# Redesigning a nanobody against a response regulator

The target was a response regulator receiver protein from Desulfovibrionaceae.

Target sequence: MRILVVEDSNTSRMYLQEILKDVTGKETHIGCAASGEEALEKFEERRLAGKGYNLIFMDIILPGIDGLQTLEKIRDIEQKNQTPEDLKSKAIITTALDDATKASRAFFQCEAISYITKPITVEKIQAELNKFGLI

Starting nanobody, numbered sequentially: QWQLVESGGGLVQAGGSLRLSCTASGFTSDLRPYGWYRQTAGNEREWVAFIIDADRIIYADSVKGRFTISRDNAKNTVYLQMNSLKPEDTAVYYCATRDLLSTGKISWGQGTPVTVSS

All structures and binding effects here were computed rather than measured, and may be mistaken.

## Round 1

The changes were p.Pro33Val, p.Thr103Val, p.Lys105Pro and p.Ile106Ala. Binder Pro33 and Ile106 touched target Phe107 and Phe108 respectively, Thr103 grazed target Glu85, and Lys105 lacked a steady partner.

In the predictions, the set appeared to boost binding and became the reference, the design carried forward. Val33 reached both target phenylalanines, and Val103 met target Lys88 and Lys90. Broader packing may have helped, though no change was isolated.

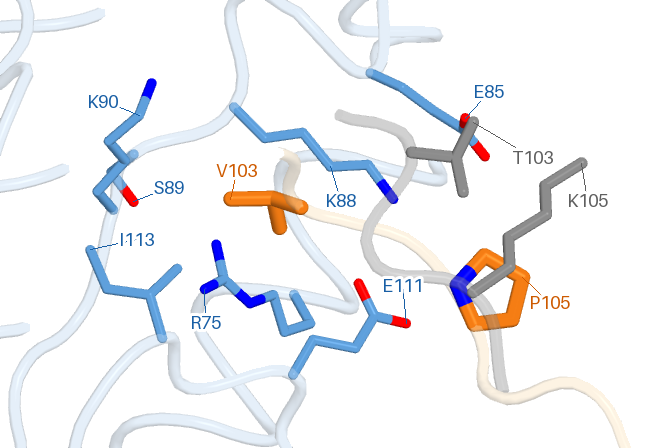
Changes p.Thr103Val and p.Lys105Pro (old side chains gray, overlaid on the new pose; new ones orange) near target Glu85, Lys88 and Lys90 (blue). These views use one predicted model apiece and draw its polar contacts as dashes; a bond that most other predictions lack is treated as absent in the text.

## Round 2

Next, p.Arg98Ser replaced an arginine that hydrogen-bonded to the target backbone at Phe107 and Ala112 and rested against Glu111.

If serine was introduced, binding was predicted to weaken sharply. No reliable pose emerged, suggesting that the long arginine anchored the CDR3 loop.

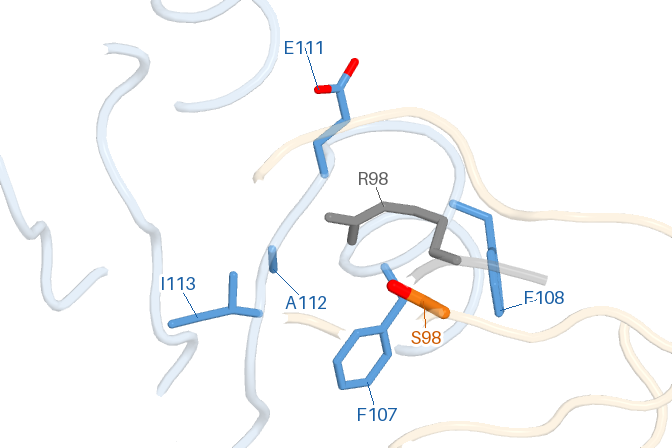
Change p.Arg98Ser beside target Phe107, Glu111 and Ala112.

## Round 3

This round combined p.Ile52Gln, p.Arg56His, p.Val103Pro and p.Gly104Arg. In order, the old residues touched target Phe107, paired with Glu128, leaned on Lys88 and Lys90, and grazed Glu85 and Glu111.

With these applied, modelled binding was reduced. His56 met target Tyr115 and Pro103 met target Glu85, while Arg104 found no steady partner. These contacts apparently could not replace the lost packing and salt bridge.

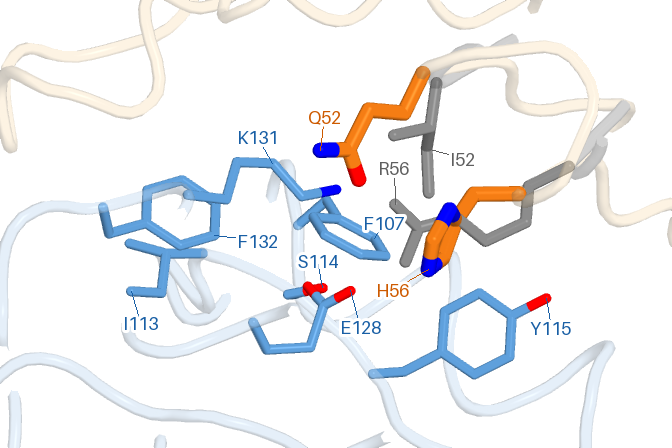
Changes p.Arg56His and p.Ile52Gln near target Phe107, Tyr115 and Glu128.

## Round 4

Change p.Arg56Lys altered a residue that formed a salt bridge with target Glu128, near the positive Lys131.

Computationally, it appeared to compromise binding. Lys56 kept the bridge and hydrogen-bonded to target Tyr115's backbone. The cost may have arisen elsewhere: binder Leu31 left target Lys131 and Phe132, and binder Tyr37 lost its hydrogen bond to target Ser104.

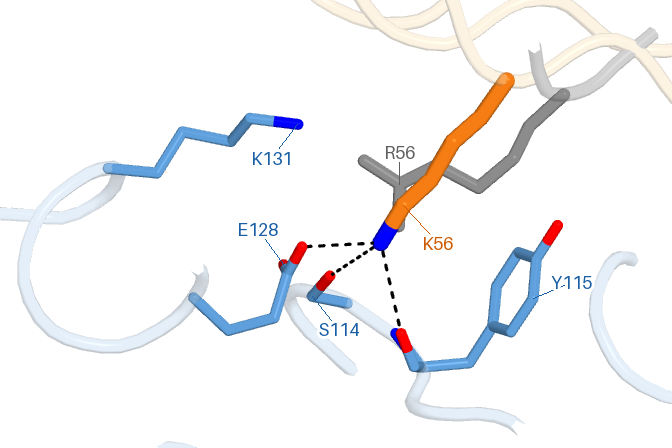
Change p.Arg56Lys beside target Tyr115, Glu128 and Lys131.

## Round 5

Change p.Ala96Leu enlarged a side chain lying against target Phe108.

If leucine was introduced, binding was expected to stay about the same, so the reference stood. Leu96 touched the same ring, and its extra bulk seemingly added little.

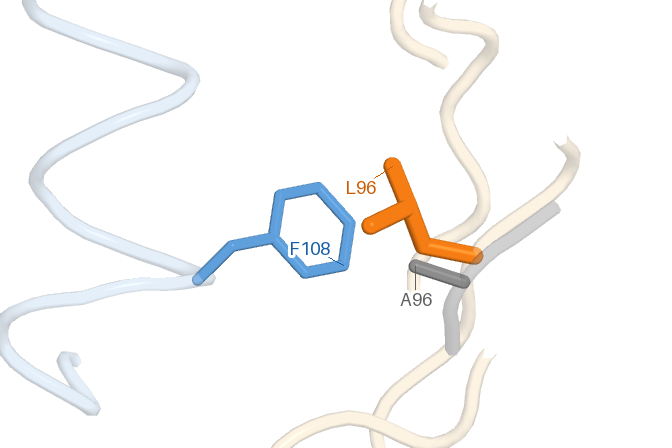
Change p.Ala96Leu beside target Phe108.

## Round 6

Change p.Arg98Asn replaced the arginine bonded to the backbone of target Phe107 and Ala112.

With it applied, predicted binding was greatly reduced, and the binder could not be placed confidently. Asparagine can donate hydrogen bonds but probably lacked the reach.

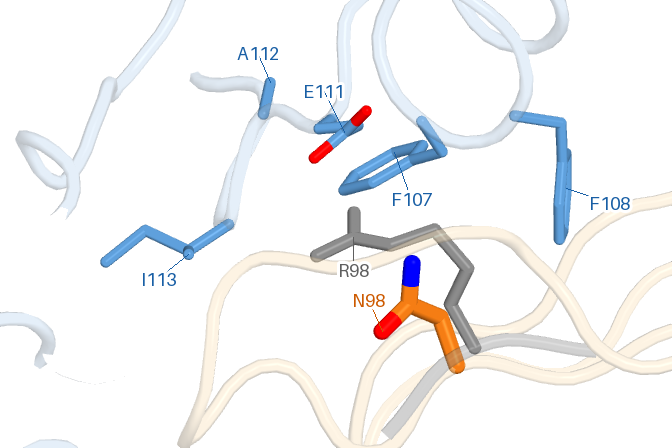
Change p.Arg98Asn near target Phe107 and Ala112.

## Round 7

In CDR1 came p.Leu31Tyr, p.Tyr34Ile and p.Gly35Phe. Leu31 lay against target Lys131 and Phe132, while the other two brushed target Phe108.

In the models, the trio appeared to compromise binding severely. Tyr31 kept only target Lys131. Phe35 met target Phe108, but binder Val33 and Ala96 lost that ring, perhaps through crowding.

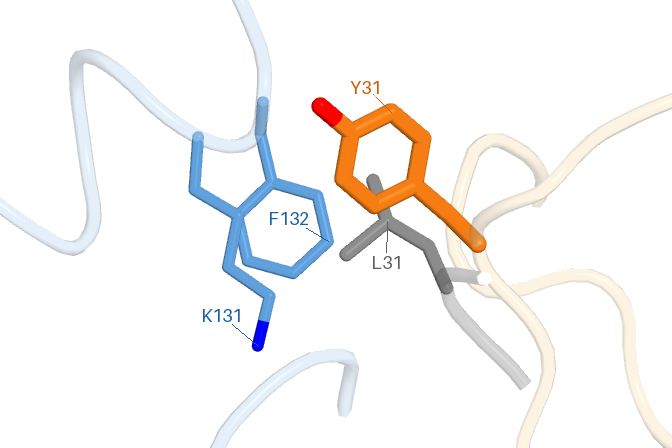
Change p.Leu31Tyr beside target Lys131 and Phe132.

## Round 8

In CDR3 came p.Thr97Phe, p.Ser102Arg and p.Gly104Arg. The old residues only skimmed the target: Thr97 at Phe108, Ser102 at Ile113, and Gly104 at Glu85 and Glu111.

If all three were introduced, binding was predicted to improve greatly, making this the reference. Both arginines formed salt bridges with target Glu85, while Phe97 still made little contact. Charge pairing was the likeliest explanation, though the changes were not tested separately.

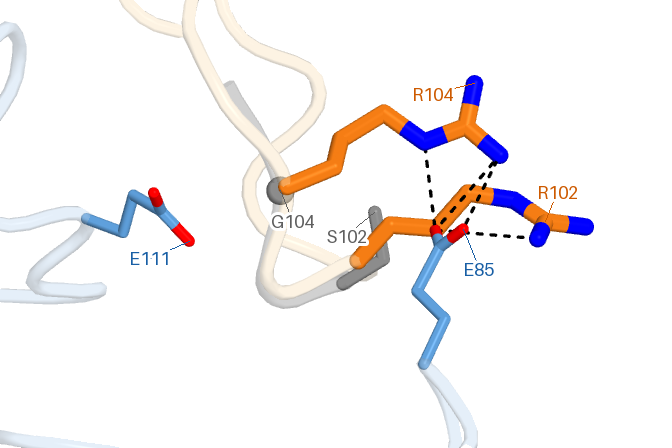
Changes p.Gly104Arg and p.Ser102Arg near target Glu85 and Glu111.

## Round 9

The changes were p.Arg56Tyr, p.Leu100Ile and p.Arg104Tyr. Arg56 bonded to target Ser114 and Glu128, Leu100 nestled among target Phe107, Ile113 and Phe132, and Arg104 paired with target Glu85.

With these applied, computed binding fell steeply. Neither tyrosine could form a salt bridge, and Ile100 retained only target Phe132. Lost charge and altered branching may both have contributed.

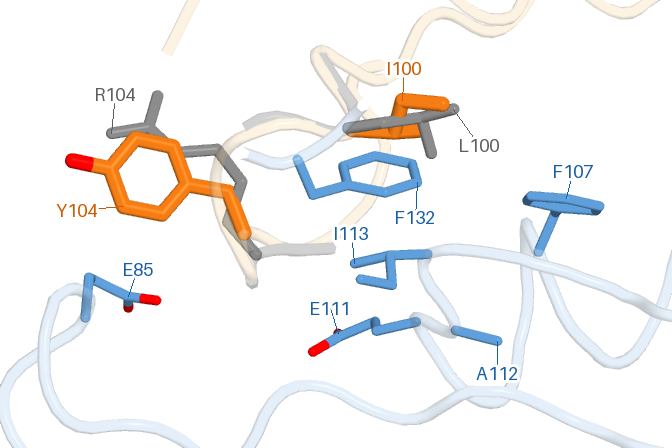
Changes p.Leu100Ile and p.Arg104Tyr near target Glu85, Phe107, Ile113 and Phe132.

## Round 10

Change p.Val103Glu put an acid where valine rested on target Lys88 and Lys90.

In the predictions, it appeared to compromise binding badly. Glu103 formed a salt bridge with target Lys90 but sat near target Glu85, and repulsion plausibly outweighed the gain. Binder Tyr37 also lost target Ser104 and Phe108.

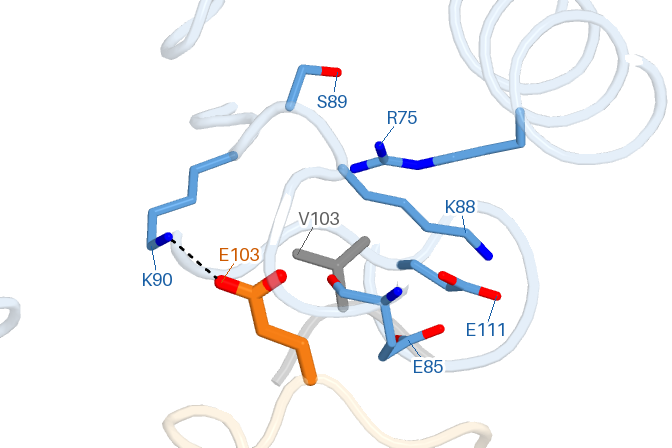
Change p.Val103Glu among target Glu85, Lys88 and Lys90.

## Round 11

Change p.Phe50Trp enlarged a ring touching target Ala103, Ser104, Phe107 and Phe108.

If tryptophan was introduced, binding was expected to weaken. Trp50 lost target Ala103 while keeping the rest, so the larger ring perhaps fitted this helix less closely.

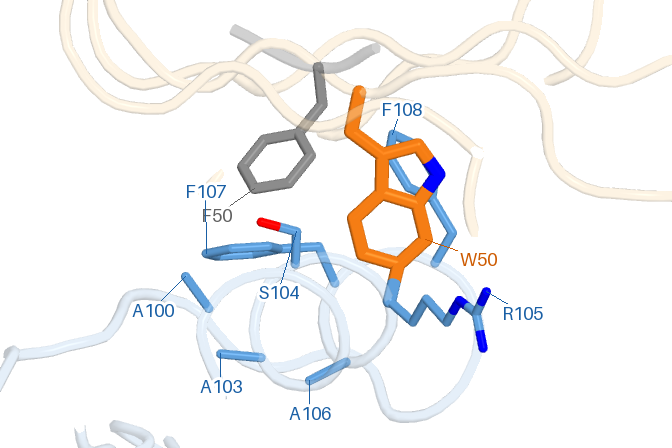
Change p.Phe50Trp beside target Ala103, Ser104, Phe107 and Phe108.

## Round 12

This round combined p.Tyr34Arg, p.Phe97Asn, p.Arg98Ile and p.Pro105Arg. Tyr34 and Phe97 brushed target Phe108, Arg98 held the target backbone, and Pro105 touched target Glu111.

With these applied, modelled binding was greatly reduced. Ile98 lay against target Phe107 and Phe108, and the other new residues found no lasting partners. Losing the arginine's hydrogen bonds probably contributed.

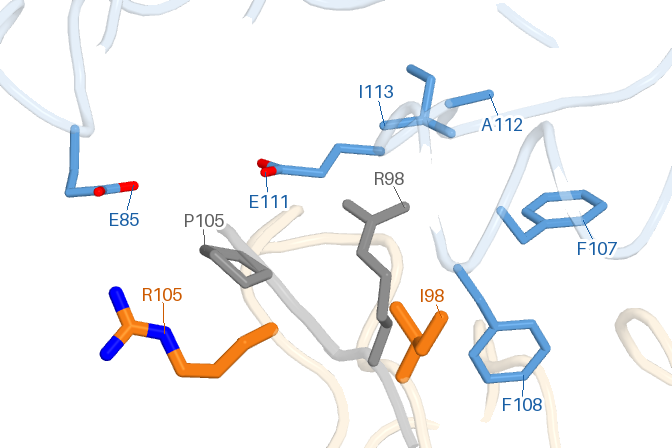
Changes p.Arg98Ile and p.Pro105Arg near target Phe107, Phe108 and Glu111.

## Round 13

Change p.Ile58Phe replaced a CDR2 residue touching target Ala100.

Computationally, it appeared to boost binding and joined the reference. Phe58 spanned target Ala100 and Tyr115, and binder Trp47 gained a hydrogen bond to target Thr101. The added contacts apparently outweighed losing the salt bridge between binder Arg56 and target Glu128.

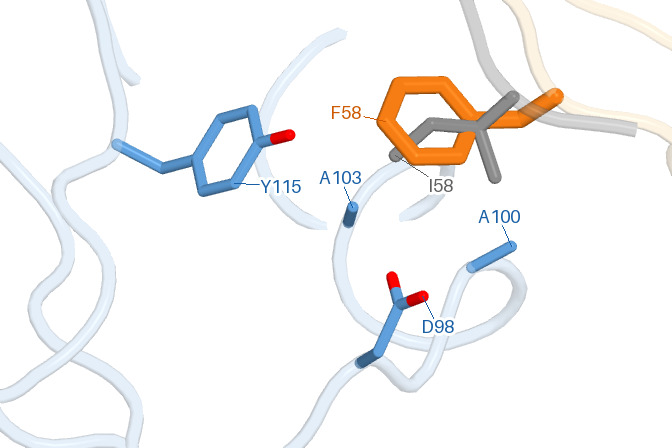
Change p.Ile58Phe beside target Ala100 and Tyr115.

## Round 14

Next came p.Val33Phe, p.Arg98His and p.Val103Glu. Val33 touched target Phe107 and Phe108, Arg98 held the target backbone, and Val103 met target Lys88 and Lys90.

If these were introduced, binding was predicted to weaken drastically. No trustworthy pose was available to explain why, though replacing Arg98 and introducing Glu103 had each been costly alone.

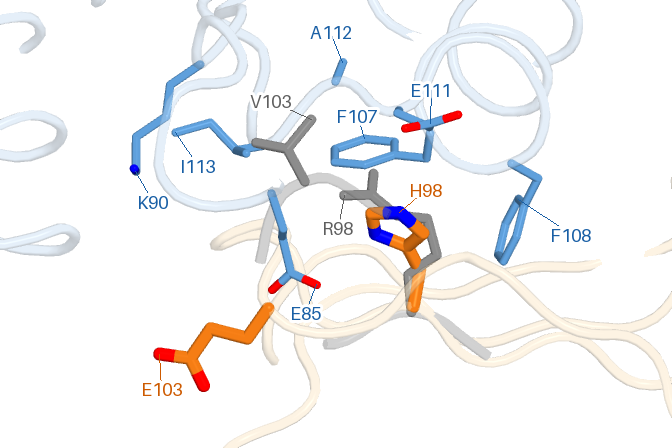
Changes p.Val103Glu and p.Arg98His, overlaid on the earlier pose, near target Glu85, Lys90 and Phe107.

## Round 15

The changes were p.Ile52Met, p.Arg56His, p.Val103Leu and p.Pro105Arg. In order, the old residues touched target Phe107, sat near Lys131, leaned on Lys88 and Lys90, and met Glu111.

With these applied, predicted binding was reduced. Met52 and Leu103 preserved their packing, Leu103's backbone gained hydrogen bonds, and Arg105 bonded to target Gln79. However, His56 had no steady partner and binder Trp47 lost its bond to target Thr101. These mixed contacts did not clearly explain the decline.

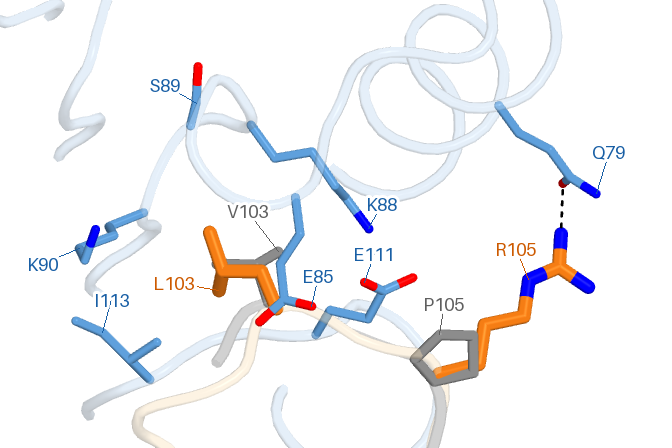
Changes p.Val103Leu and p.Pro105Arg near target Gln79, Lys88 and Lys90.

## Round 16

This round combined p.Val33Ile, p.Leu100Asp and p.Val103Gly. Val33 touched target Phe107 and Phe108, Leu100 met target Phe107, Ile113 and Phe132, and Val103 rested on target Lys88 and Lys90.

In the models, the set appeared to compromise binding heavily. Ile33 kept both rings, but Asp100 retained only target Ile113, Gly103 lost both lysines, and binder Arg102 lost its salt bridge. Placing a charge against a hydrophobic patch was one likely cost.

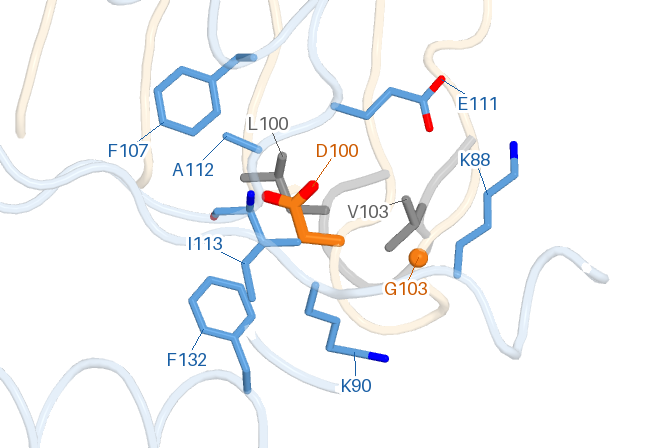
Changes p.Leu100Asp and p.Val103Gly near target Lys88, Lys90, Ile113 and Phe132.

## Round 17

Change p.Arg98Asn returned on the current reference, where arginine still bonded to the backbone of target Phe107 and Ala112.

If asparagine was introduced, binding was expected to weaken, though less than in round 6. Asn98 merely grazed target Phe107. Contacts gained since then may have cushioned the loss.

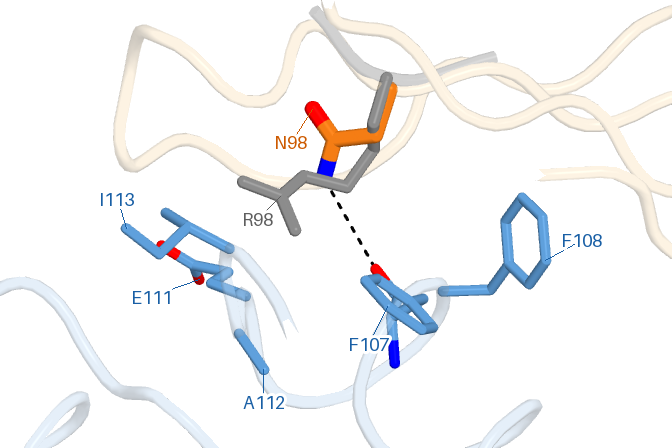
Change p.Arg98Asn beside target Phe107, Phe108 and Ala112.

## The overall best design

The round 13 design came out best, with predicted binding far better than the start and a confidently modelled interface. It carried p.Pro33Val, p.Ile58Phe, p.Thr97Phe, p.Ser102Arg, p.Thr103Val, p.Gly104Arg, p.Lys105Pro and p.Ile106Ala.

Final sequence: QWQLVESGGGLVQAGGSLRLSCTASGFTSDLRVYGWYRQTAGNEREWVAFIIDADRIFYADSVKGRFTISRDNAKNTVYLQMNSLKPEDTAVYYCAFRDLLRVRPASWGQGTPVTVSS

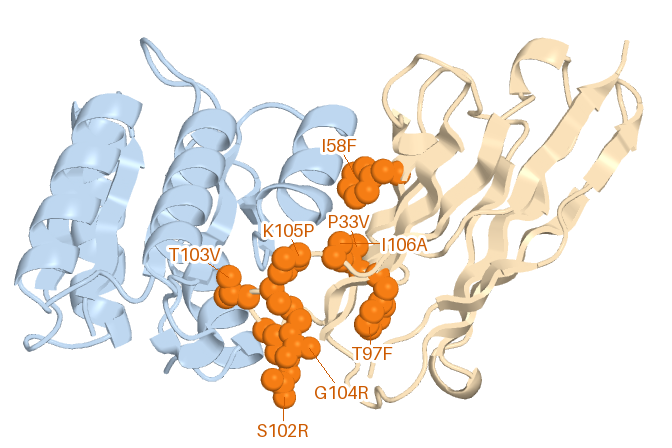
The final complex, with the target pale blue, the binder pale orange and changed side chains as orange spheres.

## What this target wants

The predictions favored hydrophobic cover over target Phe107 and Phe108, supplied by binder Val33, Tyr37, Phe50, Ile52, Ala96 and Ala106. Alongside, they favored arginine at binder position 98, long enough to hydrogen-bond to the target backbone. Leucines at 31 and 100 suited the patch around target Phe132, and phenylalanine at 58 reached target Tyr115. Near target Glu85, the preferred arrangement was arginines at binder positions 102 and 104, flanking a valine that rested on target Lys88 and Lys90.

The predictions disfavored shortening binder Arg98, an acid at 103, tryptophan at 50 and even a conservative lysine at 56. Aspartate at 100 and added bulk at 31 and 35 also looked unpromising, though they were tried only alongside other changes.